Side-chain edits to a helical minibinder against a DHH family phosphoesterase

The site on the DHH family phosphoesterase of Sulfoacidibacillus ferrooxidans posed a mixed chemical problem: a hydrophobic surface, bordered by lysines on one side and aspartate-rich loops on another, had to be covered by a single 75-residue minibinder. All structures and effects on binding described here were computed, and none was measured.

Target sequence: FLMHDMHKAVARIQDAIVRKETVMIFGDYDVDGVSSVTILVKVLRKLGVDPLWRVPDRFCEGYGIRPQAVIDAKEQGVHLIITVDNGIAALEAADLARTSGIDLIVTDHHHIGHQLPDAYAL

Starting binder sequence: SRKLEPALYFVLHVVFPIRGLFEIVRRVRERARRRDDDDEEALAELLEEAVRRAARRMERKAERLADEVMEELAR

Predicted structure:
């Protein structure tokens, strides 16, 4: 299943790499070590960006990225957050990111029938 | 860099969907275990192994593409 705004996501990540932005990756890794988070982190590191990695709060499992992660990202000087397979229904966090000057790229393929968050790219 | 955009497309377009397929297989395997269905569990194990191998191949290709980007930028 594919992202809706693939070209926007690629362009934004490209820009972050060229500008050497601090990028936050939000997502959990797979129990067997095969995960999109791991490969995204490895690729970004090879390209000269050492991202911050944030895992979901396990007590909030299933709700996607929470506003606190956006607040933490802002405090750390982050302007781009990429969520990996972490719930497309992150409406509150997407709204907060938008008003905080943080671009949010959502790569979750679940819940397509739900209201989409107002994120930079889905 | 002319190689950066294709490398990012590969990661987002090819590598990320494999995780979704792996989750589907894992859910099938858990259901088979709850139902004590040995045949379905064995098939899910074989499929999981195949998906894992494909994911490792795609991961290696993504890393090679990133290396090629860095080689291009170094020129």
């Amino acid at each position: 299943f594919l992202m809706h705004d693939m070209h926007k996501a690629v362009a934004r990540i490209q820009d972050a790499i060229v500008r050497k932005e601090t990028v936050m990756i939000f997502g959990d890794y797979d129990v067997d070590g095969v995960s999109s988070v791991t490969i995204l982190v490895k690729v970004l590191r090879k390209l000269g960006v050492d991202p911050l990695w944030r895992v979901p709060d396990r007590f909030c499992e299933g709700y996607g990225i929470r506003p606190q992660a956006v607040i933490d990202a802002k405090e750390q000087g982050v302007h781009l957050i990429i969520t990996v397979d972490n719930g497309i229904a992150a409406l509150e966090a997407a709204d907060l990111a938008r008003t905080s000057g943080i671009d949010l790229i959502v790569t979750d393929h679940h819940h397509i029938g739900h209201q989409l968050p107002d994120a930079y790219a889905l | 860099s002319r190689k950066l955009e294709p490398a990012l497309y590969f990661v987002l377009h090819v590598v990320f969907p494999i995780r979704g397929l792996f989750e589907i297989v894992r859910r099938v395997r858990e259901r088979a275990r709850r139902r004590d269905d040995d045949d379905e569990e064995a098939l899910a194990e074989l499929l999981e192994e195949a998906v894992r191998r494909a994911a490792r191949r795609m991961e290696r290709k993504a890393e090679r593409l990133a290396d090629e980007v860095m080689e291009e930028l170094a020129r």

In the starting design, binder helix 1 laid L4, L8, Y9 and L12 along the target helix spanning M6 to I17, and reached the acidic loops with R19. Helix 2 faced target K42, K46 and L47. Each design was made from the best one so far, called the baseline, and every edit refers to a binder residue.

Design 1 was H13N+E63D. H13 had rested on target M6, while E63 formed a salt bridge with target K42 and touched K46. Predicted affinity was lower. N13 only grazed M6, D63 paired with K46 instead of K42, and binder A66 left target L47. Either shortened side chain may have lacked the necessary reach.

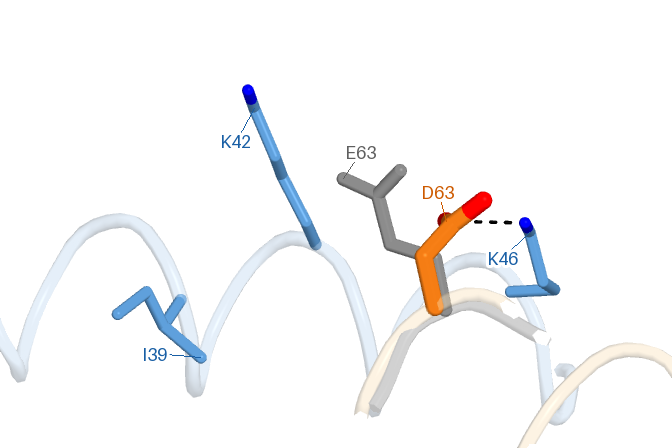
E63D is shown with the old side chain in gray, the new one in orange, and target I39, K42 and K46 in blue. In every panel, a dashed line is a polar contact in that particular model; the text counts only contacts that most of the models share.

Design 2, L21R, altered a helix 1 leucine with no lasting target contact. It came out behind in the prediction, and the binder could not be placed reliably. Interface contacts did not explain this, although the leucine may have supported the binder's own fold.

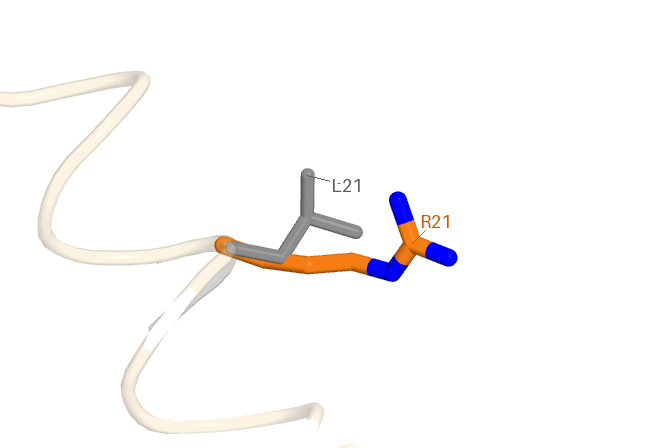
L21R is shown, with no target residue near enough to be drawn.

Design 3, E59Y, replaced a helix 2 glutamate that lay against target I39 and paired with K42. The edit was expected to reduce affinity greatly, and no dependable binding mode emerged. Tyrosine is bulkier and uncharged, so it probably suited the neighboring lysine poorly.

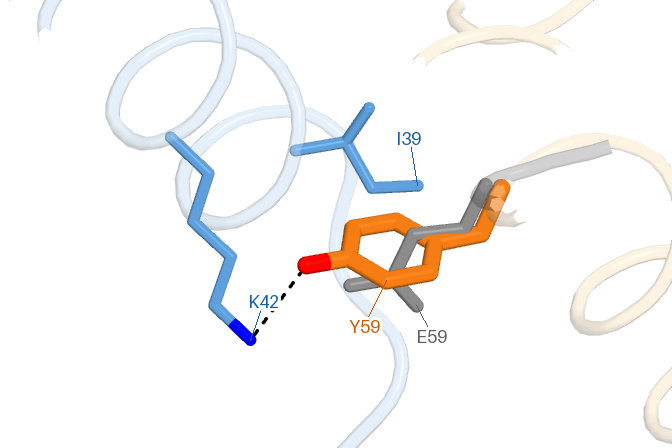
E59Y is shown beside target I39 and K42.

Design 4, L12Q+F22T, changed helix 1 residues that touched target M6 and D32, respectively. Predicted affinity was far lower, and the new contacts were uncertain. A polar amide facing the hydrophobic target helix was a plausible cost, but could not be separated from the loss of the aromatic ring.

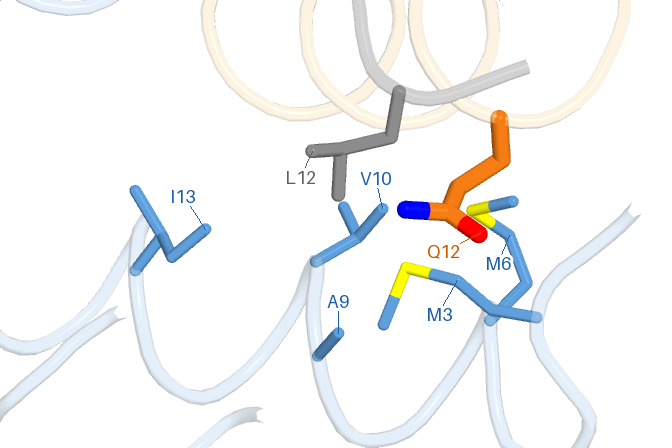
L12Q is overlaid on the earlier pose, among target M3, M6, A9, V10 and I13.

Design 5 was R27F+E63K. R27 had no regular partner on the target, whereas E63 sat by target K42 and K46. The design scored far below the baseline in the prediction, without a settled pose. Placing a lysine beside those lysines likely caused repulsion, though the new phenylalanine may also have contributed.

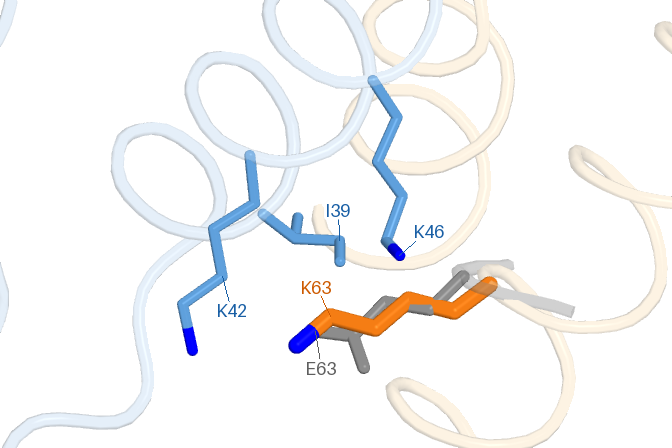
E63K is overlaid on the earlier pose, near target I39, K42 and K46.

In design 6, L12D+R19W, the original leucine touched target M6, and the arginine formed salt bridges with target D30 and D85. Predicted affinity fell sharply, and the complex was poorly defined. Burying a carboxylate against nonpolar residues is costly, and a bulky indole may have fitted the acidic loops badly.

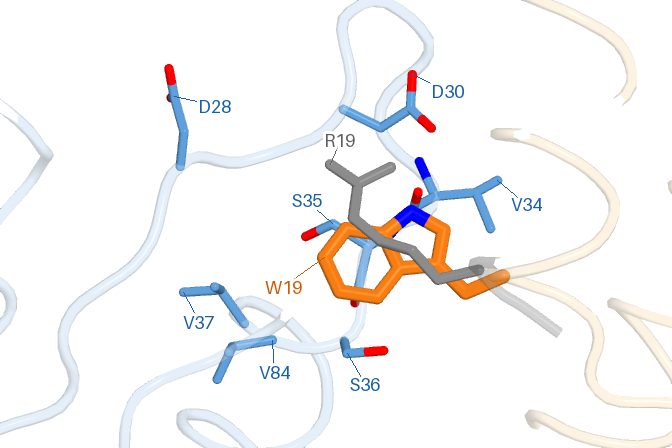
R19W is overlaid on the earlier pose, with target residues including D28, D30, S35 and V84.

Design 7, R27S, changed only the helix 1 arginine that lacked a persistent target contact. Predicted affinity was essentially unchanged, and the edit was not kept. Serine likewise found no partner, although binder F22 and R52 gained contact with target V34. The arginine therefore seemed dispensable.

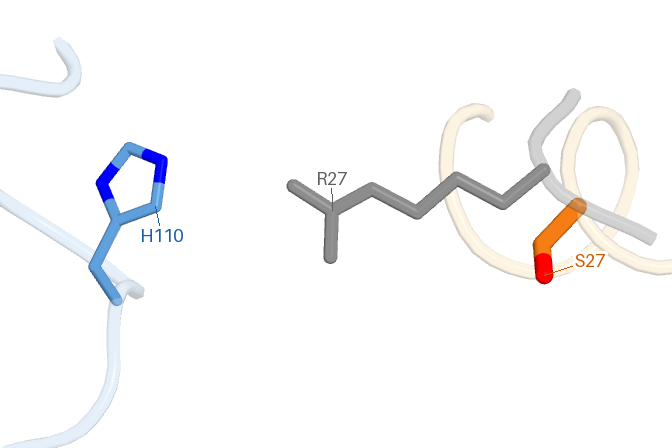
R27S is shown with target H110.

Design 8, V69M, lengthened a helix 2 residue resting on target L47. It came out far behind in the prediction, with no trustworthy placement of the binder. This spot may have needed a compact side chain, leaving little room for a long, flexible methionine.

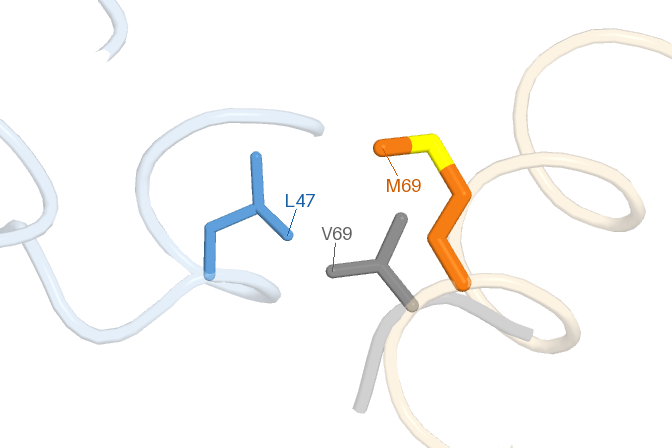
V69M is overlaid on the earlier pose, next to target L47.

Design 9 was R19H+A62G. R19 had paired with target D30 and D85 and touched S35, while A62 only brushed target I39 and V43. Predicted affinity was higher, and this became the baseline. The binder shifted, with H19 hydrogen bonding to D85 and G62 just reaching V43. Binder Y9, V11 and V15 gained target H7, L40 and S36, respectively, while V15 left target I39 and binder F16 left S36 and L40. Smaller side chains may have let the helices settle more favorably, but neither edit was tested alone.

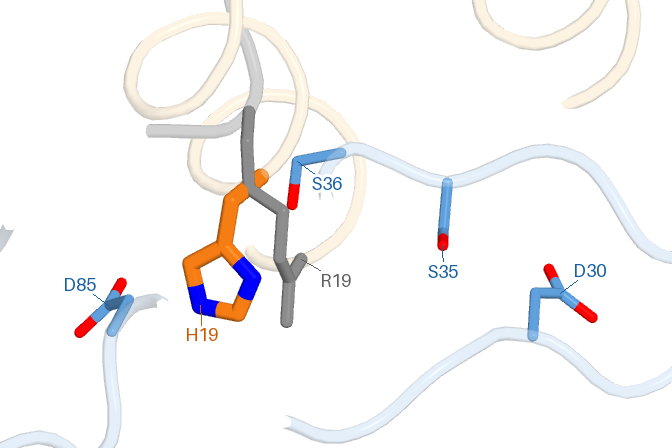
R19H is shown with target D30, S35, S36 and D85.

Design 10, L8F, enlarged the helix 1 leucine nestled among target V10, I13, Q14 and I17. It was expected to reduce affinity substantially, and no reliable pose was found. A rigid aromatic ring probably could not fit the space that the branched leucine filled.

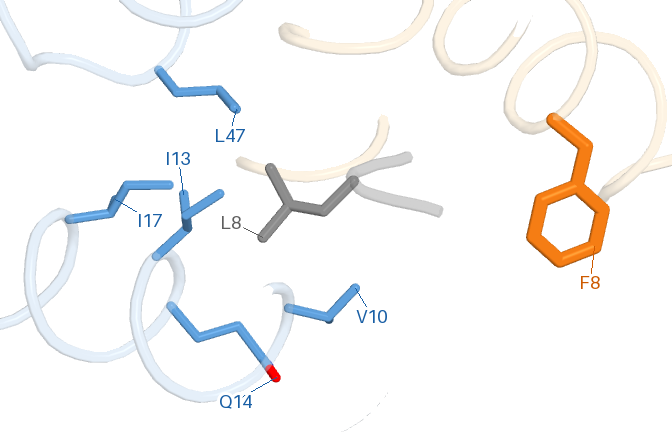
L8F is overlaid on the earlier pose, among target V10, I13, Q14, I17 and L47.

Design 11, F16A, removed a helix 1 ring that, since the shift, had leaned on target F1 and D108. The edit was expected to enhance affinity and was carried into the baseline. A16 made only glancing contact with target T107, D108 and H109. Binder I18 gained target I39 and binder E59 gained target V34, while binder V15 left target S36. The ring may have been too bulky beside this polar loop, hindering a close fit elsewhere.

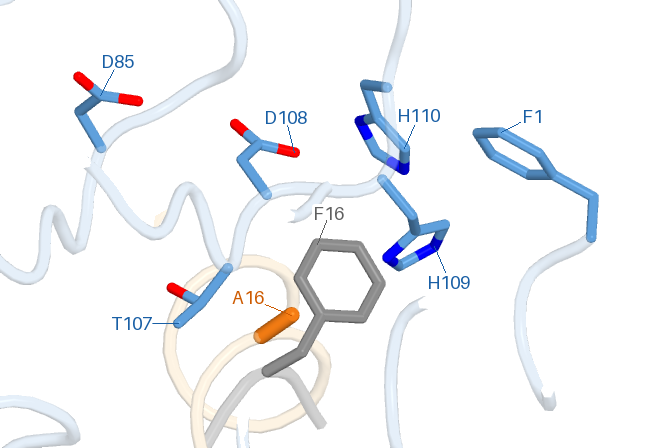
F16A is shown with target F1, D85, T107, D108, H109 and H110.

Design 12, P17N, replaced a helix 1 proline that made no sustained target contact. Predicted affinity was lower. N17 hydrogen bonded to the backbone of target F1, and contacts near the binder's N terminus rearranged, but binder L4, I18 and A55 lost target L47, I39 and V34, respectively. Proline often bends a helix, and that shape may have supported this packing.

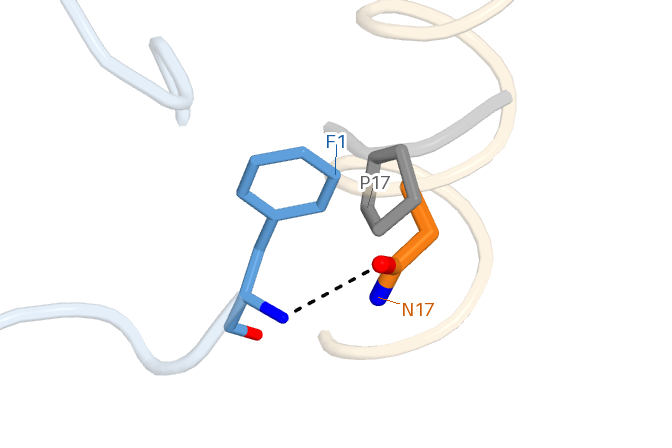
P17N is shown beside target F1.

Design 13, L12F+P17N, combined the same proline edit with a change to the leucine now touching target M6, A9 and I13. It scored far below the baseline in the prediction. F12 left M6 and reached target I82, I105 and T107, while N17 had no stable partner. Binder R52 paired with target D32, but binder I18 lost target I39, and binder A55 and E59 lost target V34. The drop exceeded that of P17N alone, suggesting that the larger ring further disturbed the fit.

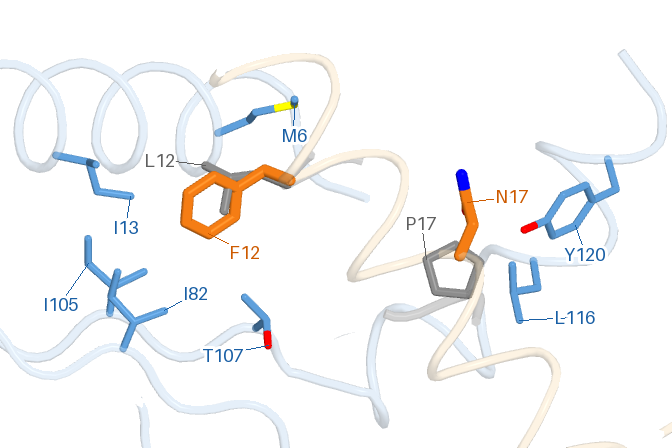
L12F+P17N is shown with target residues including M6, I13, I82, I105 and T107.

Design 14 was V15L+R52L. V15 had sat against target V84, and R52 on helix 2 formed a salt bridge with target D30. Predicted affinity was much lower, and the binding geometry was unresolved. Crowding at position 15, loss of the charge pair, or both could have been responsible.

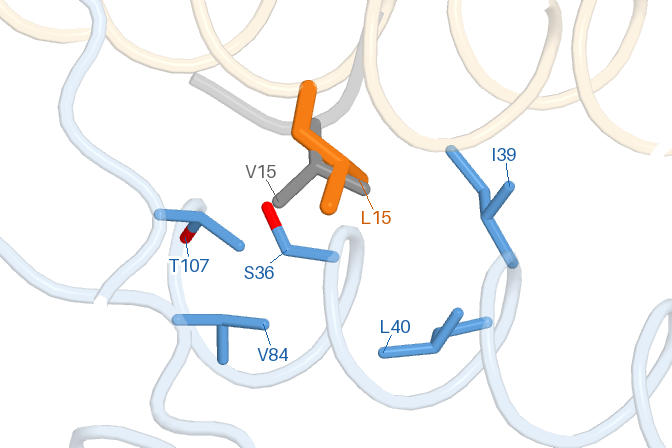
V15L is shown among target S36, I39, L40, V84 and T107.

Design 15, L8M+E23Y, changed the leucine contacting target V10, I13, Q14 and I17, along with a glutamate that no longer had a consistent partner. It came out behind in the prediction. M8 retained only V10 and I13, and Y23 remained unengaged. Binder H19 and R26 gained polar contacts with target D85 and D30, but packing on target V34 and I39 diminished. Methionine may have matched the leucine's niche less well, though its effect was not isolated.

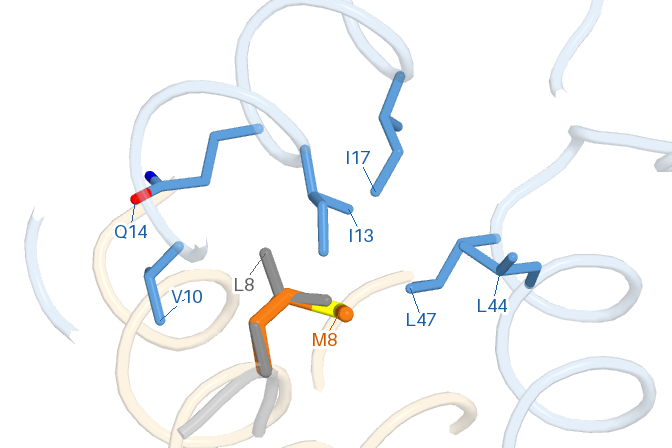
L8M is shown among target V10, I13, Q14, I17, L44 and L47.

Design 16 was F22A+R52E. F22 had skimmed target V34 and S35, while R52 paired with target D30. The edits were expected to reduce affinity markedly, and the binder's position was uncertain. A glutamate would likely be repelled by the acidic loop, although removing the ring might also have mattered.

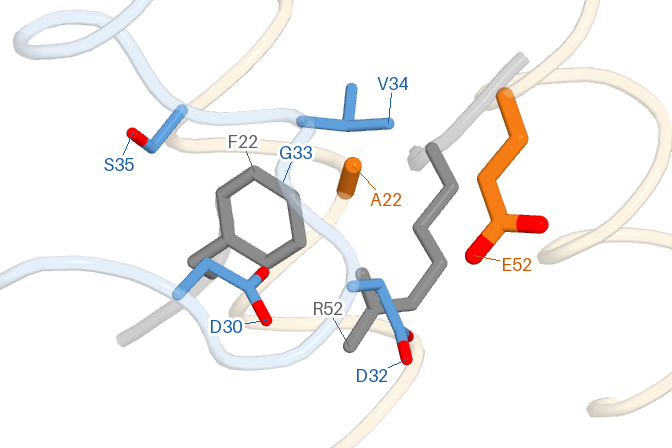
F22A+R52E is shown with target D30, D32, G33, V34 and S35.

Design 17, A55R+E63D, altered the helix 2 alanine lying on target V34 and the glutamate lying along target K42 and K46. Predicted affinity was far lower, and no credible arrangement emerged. Arginine may have been too large for the close approach to V34, and aspartate may have had too little reach.

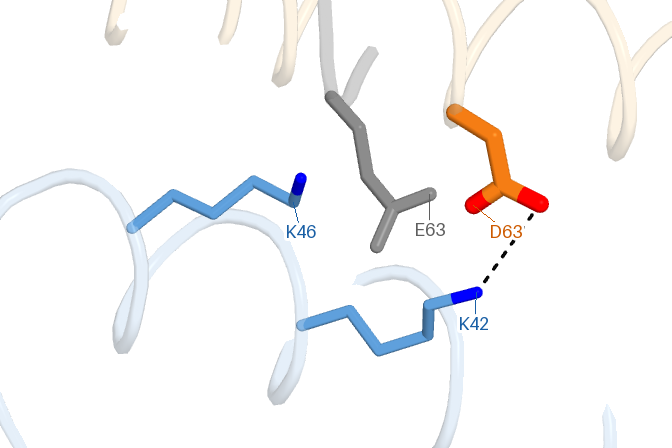
E63D is shown beside target K42 and K46.

The best design overall was design 11, which carried F16A+R19H+A62G. Its predicted affinity was far higher than that of the start, and its interface was modelled with confidence.

Final binder sequence: SRKLEPALYFVLHVVAPIHGLFEIVRRVRERARRRDDDDEEALAELLEEAVRRAARRMERKGERLADEVMEELAR

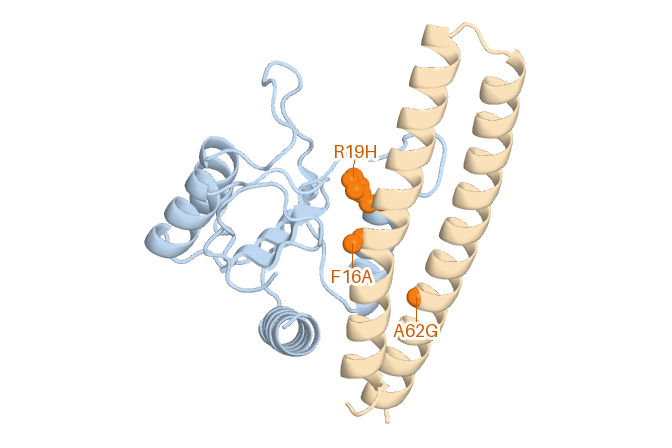
The whole final complex is shown with the target in pale blue, the binder in pale orange, and the side chains that differ from the start as orange spheres.

The predictions favored a binder whose first helix presented medium-sized aliphatic side chains to the hydrophobic surface. Binder L8 and L12 covered the target helix from M6 to I17, flanked by binder L4, E5 and Y9. Binder V11 met target L40 and V43, V15 met target V84, and I18 met target S36 and I39. Alanine was preferred to phenylalanine at position 16, and proline to asparagine at 17. Histidine at 19 and glycine at 62 were favored as a pair.

On the second helix, the predictions favored complementary charge, with binder R52 facing target D30 and binder E59, E63 and D67 facing target K42 and K46. Compact nonpolar residues completed this face, with binder A55 on target V34, and binder A66 and V69 joining M70 around target L47.

The predictions argued against aromatic rings at binder positions 8, 12 and 59, a longer side chain at 69, and arginine at 21. Less certainly, because the edits came in pairs, they also disfavored polar residues at 12, added bulk at 15 or 55, small residues at 22, loss of the positive charge at 52, and a shortened or positive side chain at 63.